# Designing a nanobody against diphthamide biosynthesis protein 3

Our target was diphthamide biosynthesis protein 3 from ants (Formicidae), possibly just one domain of it. The site combined acidic side chains, tyrosines and a loop rich in proline and cysteine.

Here is the target: MSRLDYYDEVEIEDFEYDEDEEVYYYPCPCGDQFQISLSDLAAGEEEVTCPSCSLVIKVIYDKEIFRIKQEELERKSDKKELATQQV

And the starting nanobody: QVQLQESGGGLVQAGGSLRLSCTTSGFEFGDYIGSWFRQAPGEEREFVGAIRARDGRADYADSVKGRFTISRDNAKNTFYLQMNSLKTEDTAVYYCAALYRIESPSRRRKFIRYWGQGTQVTVSS

Co-folded model of the target and the binder:
Amino acid sequence: MSRLDYYDEVEIEDFEYDEDEEVYYYPCPCGDQFQISLSDLAAGEEEVTCPSCSLVIKVIYDKEIFRIKQEELERKSDKKELATQQV
Amino acid sequence: QVQLQESGGGLVQAGGSLRLSCTTSGFEFGDYIGSWFRQAPGEEREFVGAIRARDGRADYADSVKGRFTISRDNAKNTFYLQMNSLKTEDTAVYYCAALYRIESPSRRRKFIRYWGQGTQVTVSS
Repeated sequence: MSRLDYYDEVEIEDFEYDEDEEVYYYPCPCGDQFQISLSDLAAGEEEVTCPSCSLVIKVIYDKEIFRIKQEELERKSDKKELATQQV
Repeated sequence: QVQLQESGGGLVQAGGSLRLSCTTSGFEFGDYIGSWFRQAPGEEREFVGAIRARDGRADYADSVKGRFTISRDNAKNTFYLQMNSLKTEDTAVYYCAALYRIESPSRRRKFIRYWGQGTQVTVSS
């Protein structure tokens, strides 16, 4: 069993979500932000490294819920593309 | 109202030591992250280190590891930067900051970062 020394373990509900970018943000002590995309969460990513200082946090979330969210967004995108095709 | 005030800056010879204090007020006791930053003239502000008030975990920038130590005294609402083996490149204005979590009725949690006004540290050769 391997163990990382995470700075913190943070539930995804405590992140701030940017709906336009589809990215979750959480503040880092160094003044930058941890960030993880919806697509990364749907792929099962659970570790986020601060881009400025290398602190790592673990993201606590239900991976299956986020996989479903991503599939639903992809279905909506595919439906919009089909609807704009002209025959 | 949240306030932070640095103290303890001054002139010190290279190889010397200095301790800075950051006194906080307006926080509820417990769950904040106290940080130190520094800025030399013509430079961008640089992260120095942080302490998590709830359990005392401290993390440092590589440039100061082994020389600087951050500690806290929750009873005094104060956290500290102990600077040892000072170098001339440590000369800067030092700022304390605090990342404080607030809960609002419309949001479960939000973080706000508060800043002190800065204290000058000058290291002479």

All structures and binding outcomes came from computer predictions, and none was measured. Numbering is sequential along each chain, without an antibody scheme.

At the start, the binder's I33, F37, F47, L99 and F111 gathered around the target's Y26 to C30 stretch, while S35 and R113 hydrogen-bonded to its backbone. CDR2 met target residues D5 to D8, and R109 in CDR3 paired with target D14. Each step modified the current lead, the best design up to then.

## 1. R101V/E103R

Predicted binding after R101V/E103R deteriorated sharply. Neither CDR3 residue had made a steady contact, yet the variant could not be placed confidently on the target. The contacts did not explain this loss.

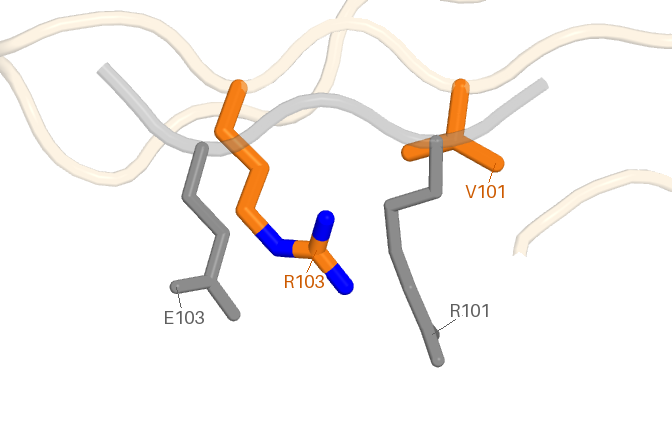
R101V/E103R, with old side chains gray and new ones orange; target residues, blue in other close-ups, are too distant to appear. Throughout, dashed lines are the polar contacts of just the one model drawn; the text goes by what most predictions agree on, which may be fewer bonds.

## 2. R57N/L99I/R113N

Against the current lead, R57N/L99I/R113N was predicted to bind far worse. In CDR2, R57 had engaged target D5, Y6 and Y7; in CDR3, L99 had touched P27, and R113 the C28 and P29 backbone. No reliable pose emerged. Asparagine lacks arginine's reach and charge, which may have mattered.

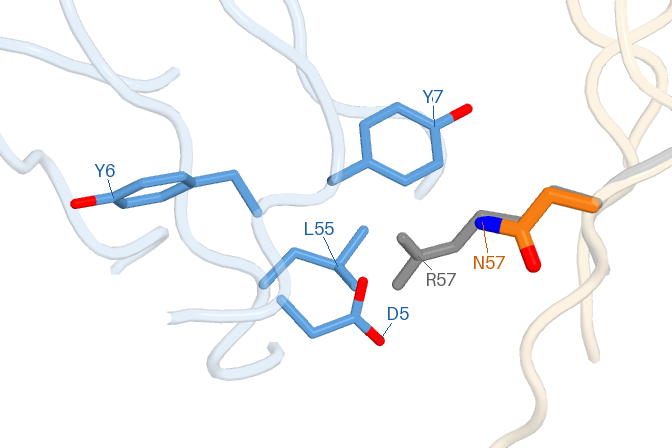
R57N, overlaid on the earlier pose, with target D5, Y6, Y7 and L55.

## 3. I33Y/R101V

I33Y/R101V was expected to hinder binding. I33 in CDR1 had rested against target Y7 and P29, while R101 had no steady partner. The variant's placement was uncertain, and neither substitution could be singled out.

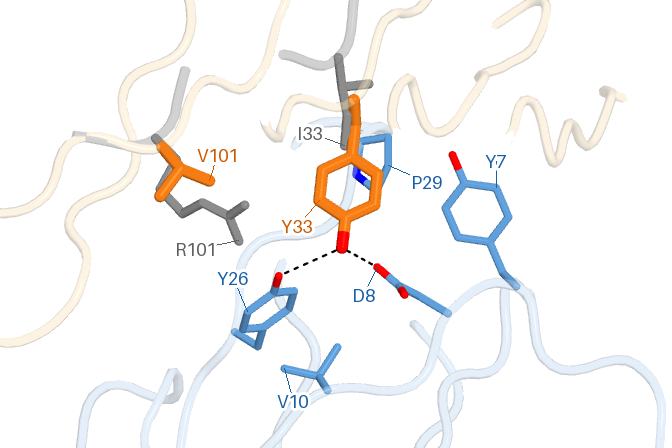
I33Y/R101V with target Y7, D8, Y26 and P29.

## 4. D55T/L99I/I102S

Modelled binding fell steeply after D55T/L99I/I102S. Of these residues, only L99 had a steady contact, with target P27, and no convincing complex formed. Isoleucine branches nearer the backbone and might have fitted poorly, though the other substitutions could have altered CDR2 or CDR3.

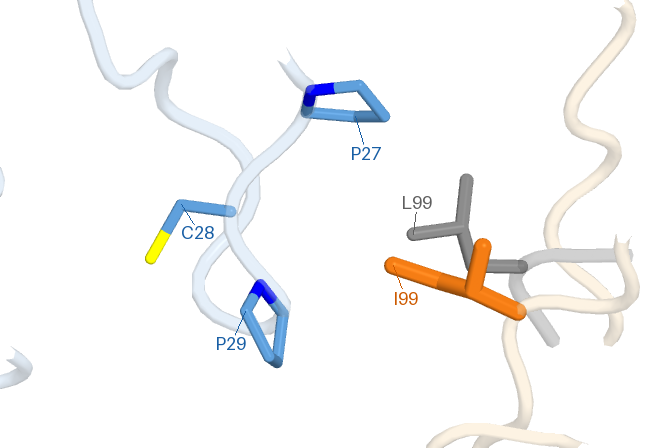
L99I beside target P27, C28 and P29.

## 5. D59S/F111Y/R113N

The D59S/F111Y/R113N variant's predicted binding was judged far worse. D59 in CDR2 had lain against target Y7 and L55, F111 had covered Y26 and P27, and R113 had held the loop backbone. With all three altered and no dependable pose, the cause stayed open.

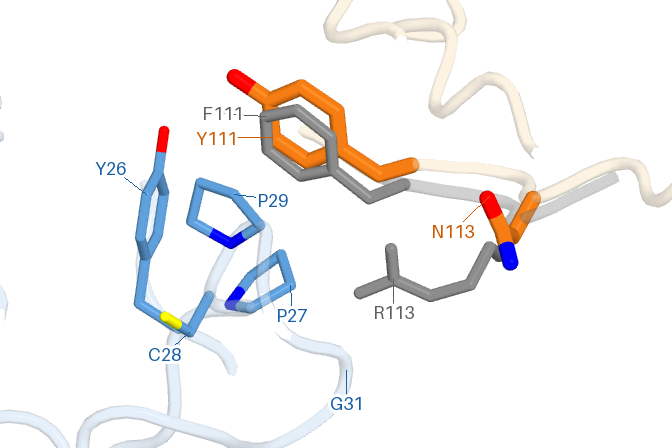
F111Y/R113N, overlaid on the earlier pose, with target Y26 to P29 and G31.

## 6. I33Y/E103R

I33Y/E103R hindered binding in the prediction. Y33 kept the packing against target Y7 and P29 and added hydrogen bonds to D8 and Y26, while R103 found no steady partner. Other contacts appeared too, but binder S35 lost its hydrogen bond to the target's P29 backbone. Perhaps the bulkier ring disturbed that bond, at a cost the additions could not repay.

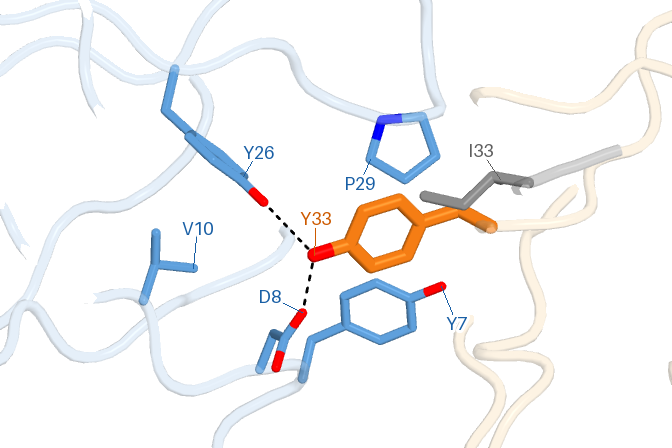
I33Y among target Y7, D8, Y26 and P29.

## 7. R109A/F111H

Computed binding after R109A/F111H deteriorated greatly. Alanine could not keep R109's salt bridge to target D14, and histidine offered a more polar ring where F111 had met Y26 and P27. Either might have contributed, but there was no trustworthy pose to inspect.

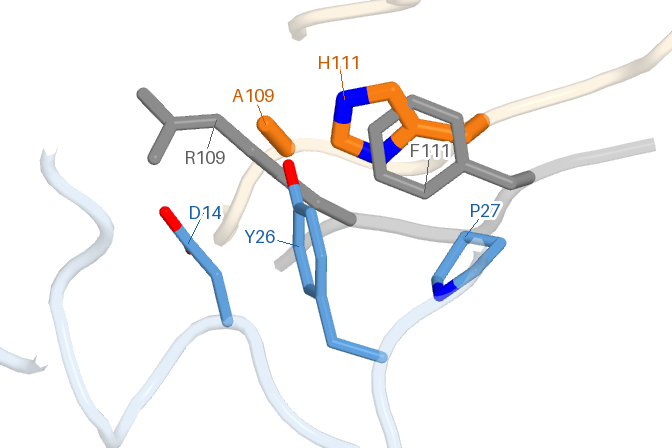
R109A/F111H with target D14, Y26 and P27.

## 8. I33V/R52L/F111H

Compared with the current lead, I33V/R52L/F111H was modelled as a much weaker binder. Valine shortened the side chain facing target Y7 and P29, leucine lacked R52's hydrogen-bonding group for the Y7 backbone, and the ring beside Y26 changed again. No clear placement emerged to separate these effects.

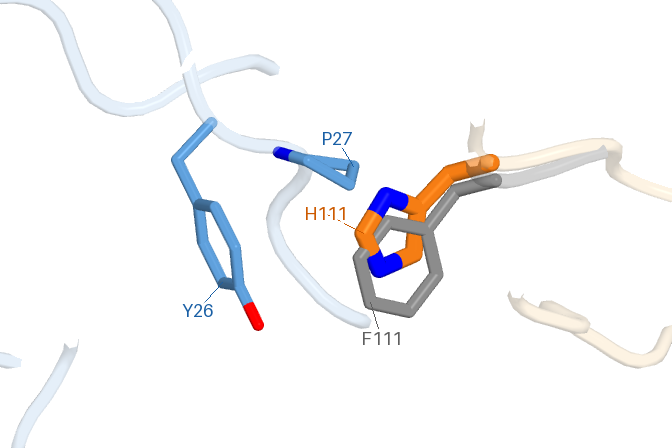
F111H, overlaid on the earlier pose, with target Y26 and P27.

## 9. R107G/F111V/R113Y

R107G/F111V/R113Y was predicted to hinder binding severely. R107 had no steady contact, whereas F111 and R113 had both engaged the target's Y26 to P29 stretch. Valine may have covered too little of it, although the uncertain pose left that unconfirmed.

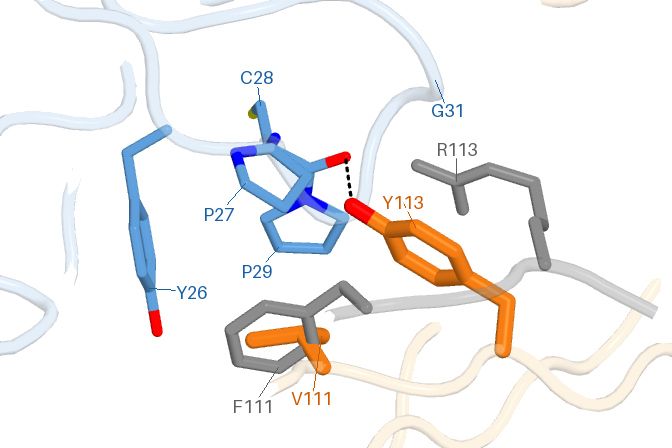
F111V/R113Y with target Y26 to P29 and G31.

## 10. E103R/K110E

Expected binding dropped sharply after E103R/K110E. Neither CDR3 position had touched the target steadily, and the variant had no convincing placement. Contacts gave no explanation, though a new glutamate near an acidic surface could have been repelled.

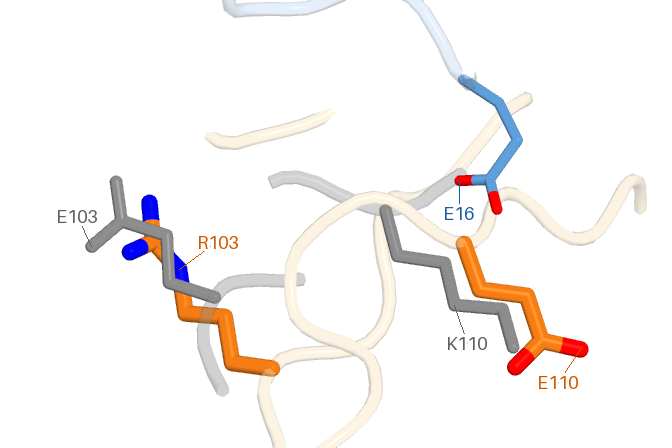
E103R/K110E with target E16.

## 11. R101V/R107G/R113W

Set against the current lead, still the starting design, R101V/R107G/R113W was predicted to bind better. W113 exchanged arginine's backbone hydrogen bonds for packing against target P29 and G31. Proline and glycine can offer a broad ring a close resting surface, so tryptophan was a plausible contributor. V101 and G107 made no steady contacts but could have reshaped CDR3. All three substitutions were carried forward.

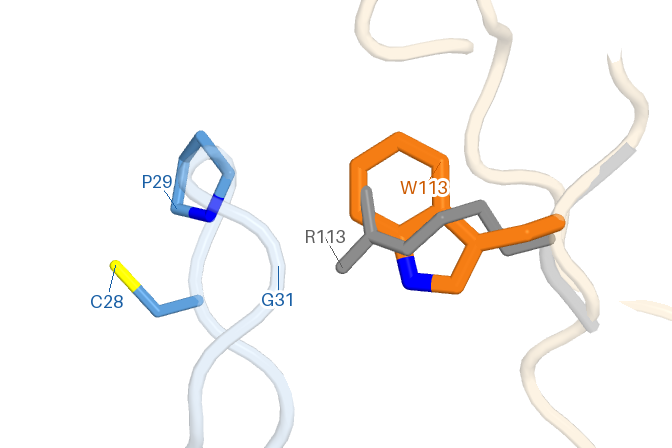
R113W beside target C28, P29 and G31.

## 12. S35D/F111T

For this new lead, S35D/F111T greatly hindered modelled binding. S35 in CDR1 had hydrogen-bonded to the target's P29 backbone, and aspartate normally cannot donate such a bond. Threonine also removed the ring against Y26 and P27. Either could explain why no reliable pose remained, and both were discarded.

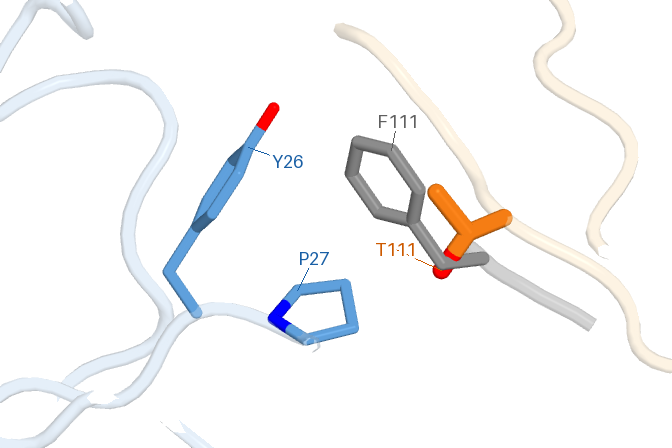
F111T, overlaid on the earlier pose, with target Y26 and P27.

## 13. R109A/F111H

Predicted binding after R109A/F111H improved. A109 gave up the salt bridge but still touched target D14. H111 retained Y26 and P27, reached F15 and E16, and hydrogen-bonded to the D14 backbone, something phenylalanine's ring cannot do. Binder V101 also met target Y26, while binder D59 left L55.

Recall that this same pair fared far worse in step 7. Its value evidently depended on the CDR3 substitutions from step 11. The variant became the current lead.

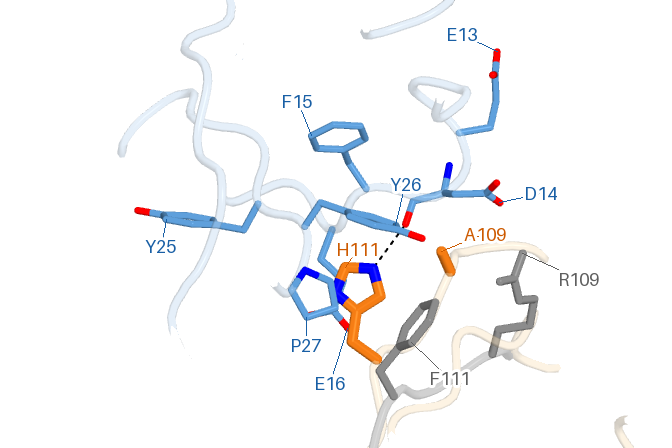
R109A/F111H with target E13 to E16 and Y25 to P27.

## 14. E28T/E103R

The E28T/E103R variant's computed binding was judged better than the current lead's. Where E103 had no steady partner, R103 formed salt bridges with target E11 and D14 and leaned against E13. That charge match probably helped, although T28 in CDR1, without steady contacts itself, was never tested alone. In step 6, R103 had not engaged this patch, again suggesting that context mattered. Both substitutions were kept.

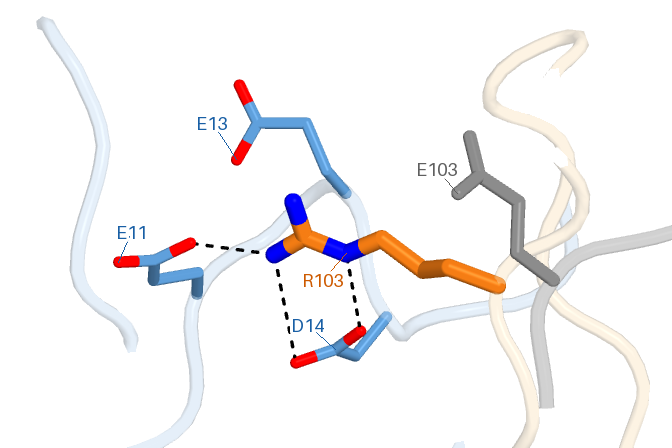
E103R with target E11, E13 and D14.

## 15. R103E/H111F

R103E/H111F was expected to hinder binding badly. E103 lost hold of the target's acidic patch, and F111 touched E16, Y26 and P27 but lacked the hydrogen bonds that H111 had made to D14 and E16. This double reversal suggested that the polar contacts mattered, without telling us which mattered more. The current lead stayed.

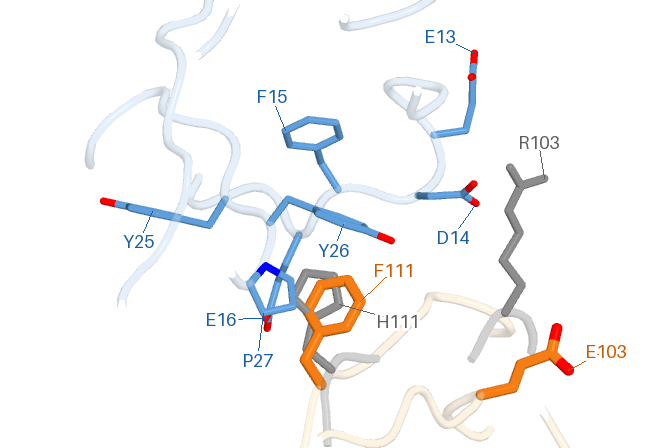
R103E/H111F with target E13 to E16 and Y25 to P27.

## 16. R52L/K110E

Modelled binding after R52L/K110E deteriorated steeply. L52 still touched target Y7 and D8, but without arginine's backbone hydrogen bond and salt bridge. E110 lost lysine's glancing contact with target E16, and among other shifts, binder H111 lost its backbone hydrogen bond to E16. Both substitutions made the binder more negative, which probably suited this acidic site poorly. Neither was kept.

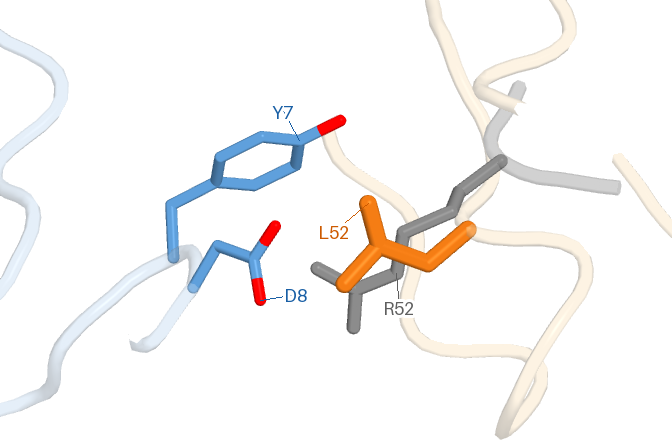
R52L beside target Y7 and D8.

## What this target wants

The best design came from step 14. It carried E28T/R101V/E103R/R107G/R109A/F111H/R113W and was predicted to bind far better than the start, with a confidently modelled interface.

Here is its sequence: QVQLQESGGGLVQAGGSLRLSCTTSGFTFGDYIGSWFRQAPGEEREFVGAIRARDGRADYADSVKGRFTISRDNAKNTFYLQMNSLKTEDTAVYYCAALYVIRSPSGRAKHIWYWGQGTQVTVSS

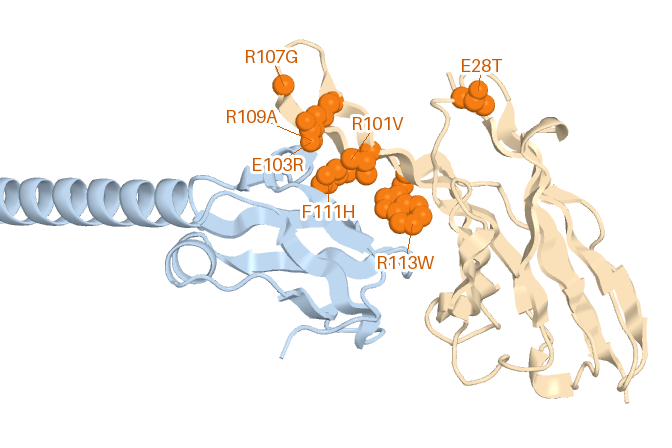
The final complex, with the target pale blue, the binder pale orange and side chains differing from the start as orange spheres.

So what should we take away? The predictions favored hydrophobic cover for the target's P27 to G31 stretch, supplied by binder I33, F37, F47, L99 and W113, with a small hydrogen-bond donor at 35. Around it, they favored arginines: 52 and 54 for target D8, 57 for Y6 and Y7, and 103 for E11 and D14. Histidine at 111, paired with alanine at 109, combined packing with hydrogen bonding, but was favored only once V101, G107 and W113 were present.

They disfavored variants that introduced acidic residues at binder positions 35, 103 or 110, leucine at 52, tyrosine at 33, or a side chain without a ring at 111. Because those substitutions always came with others, each is a caution to recheck in its own surrounding sequence.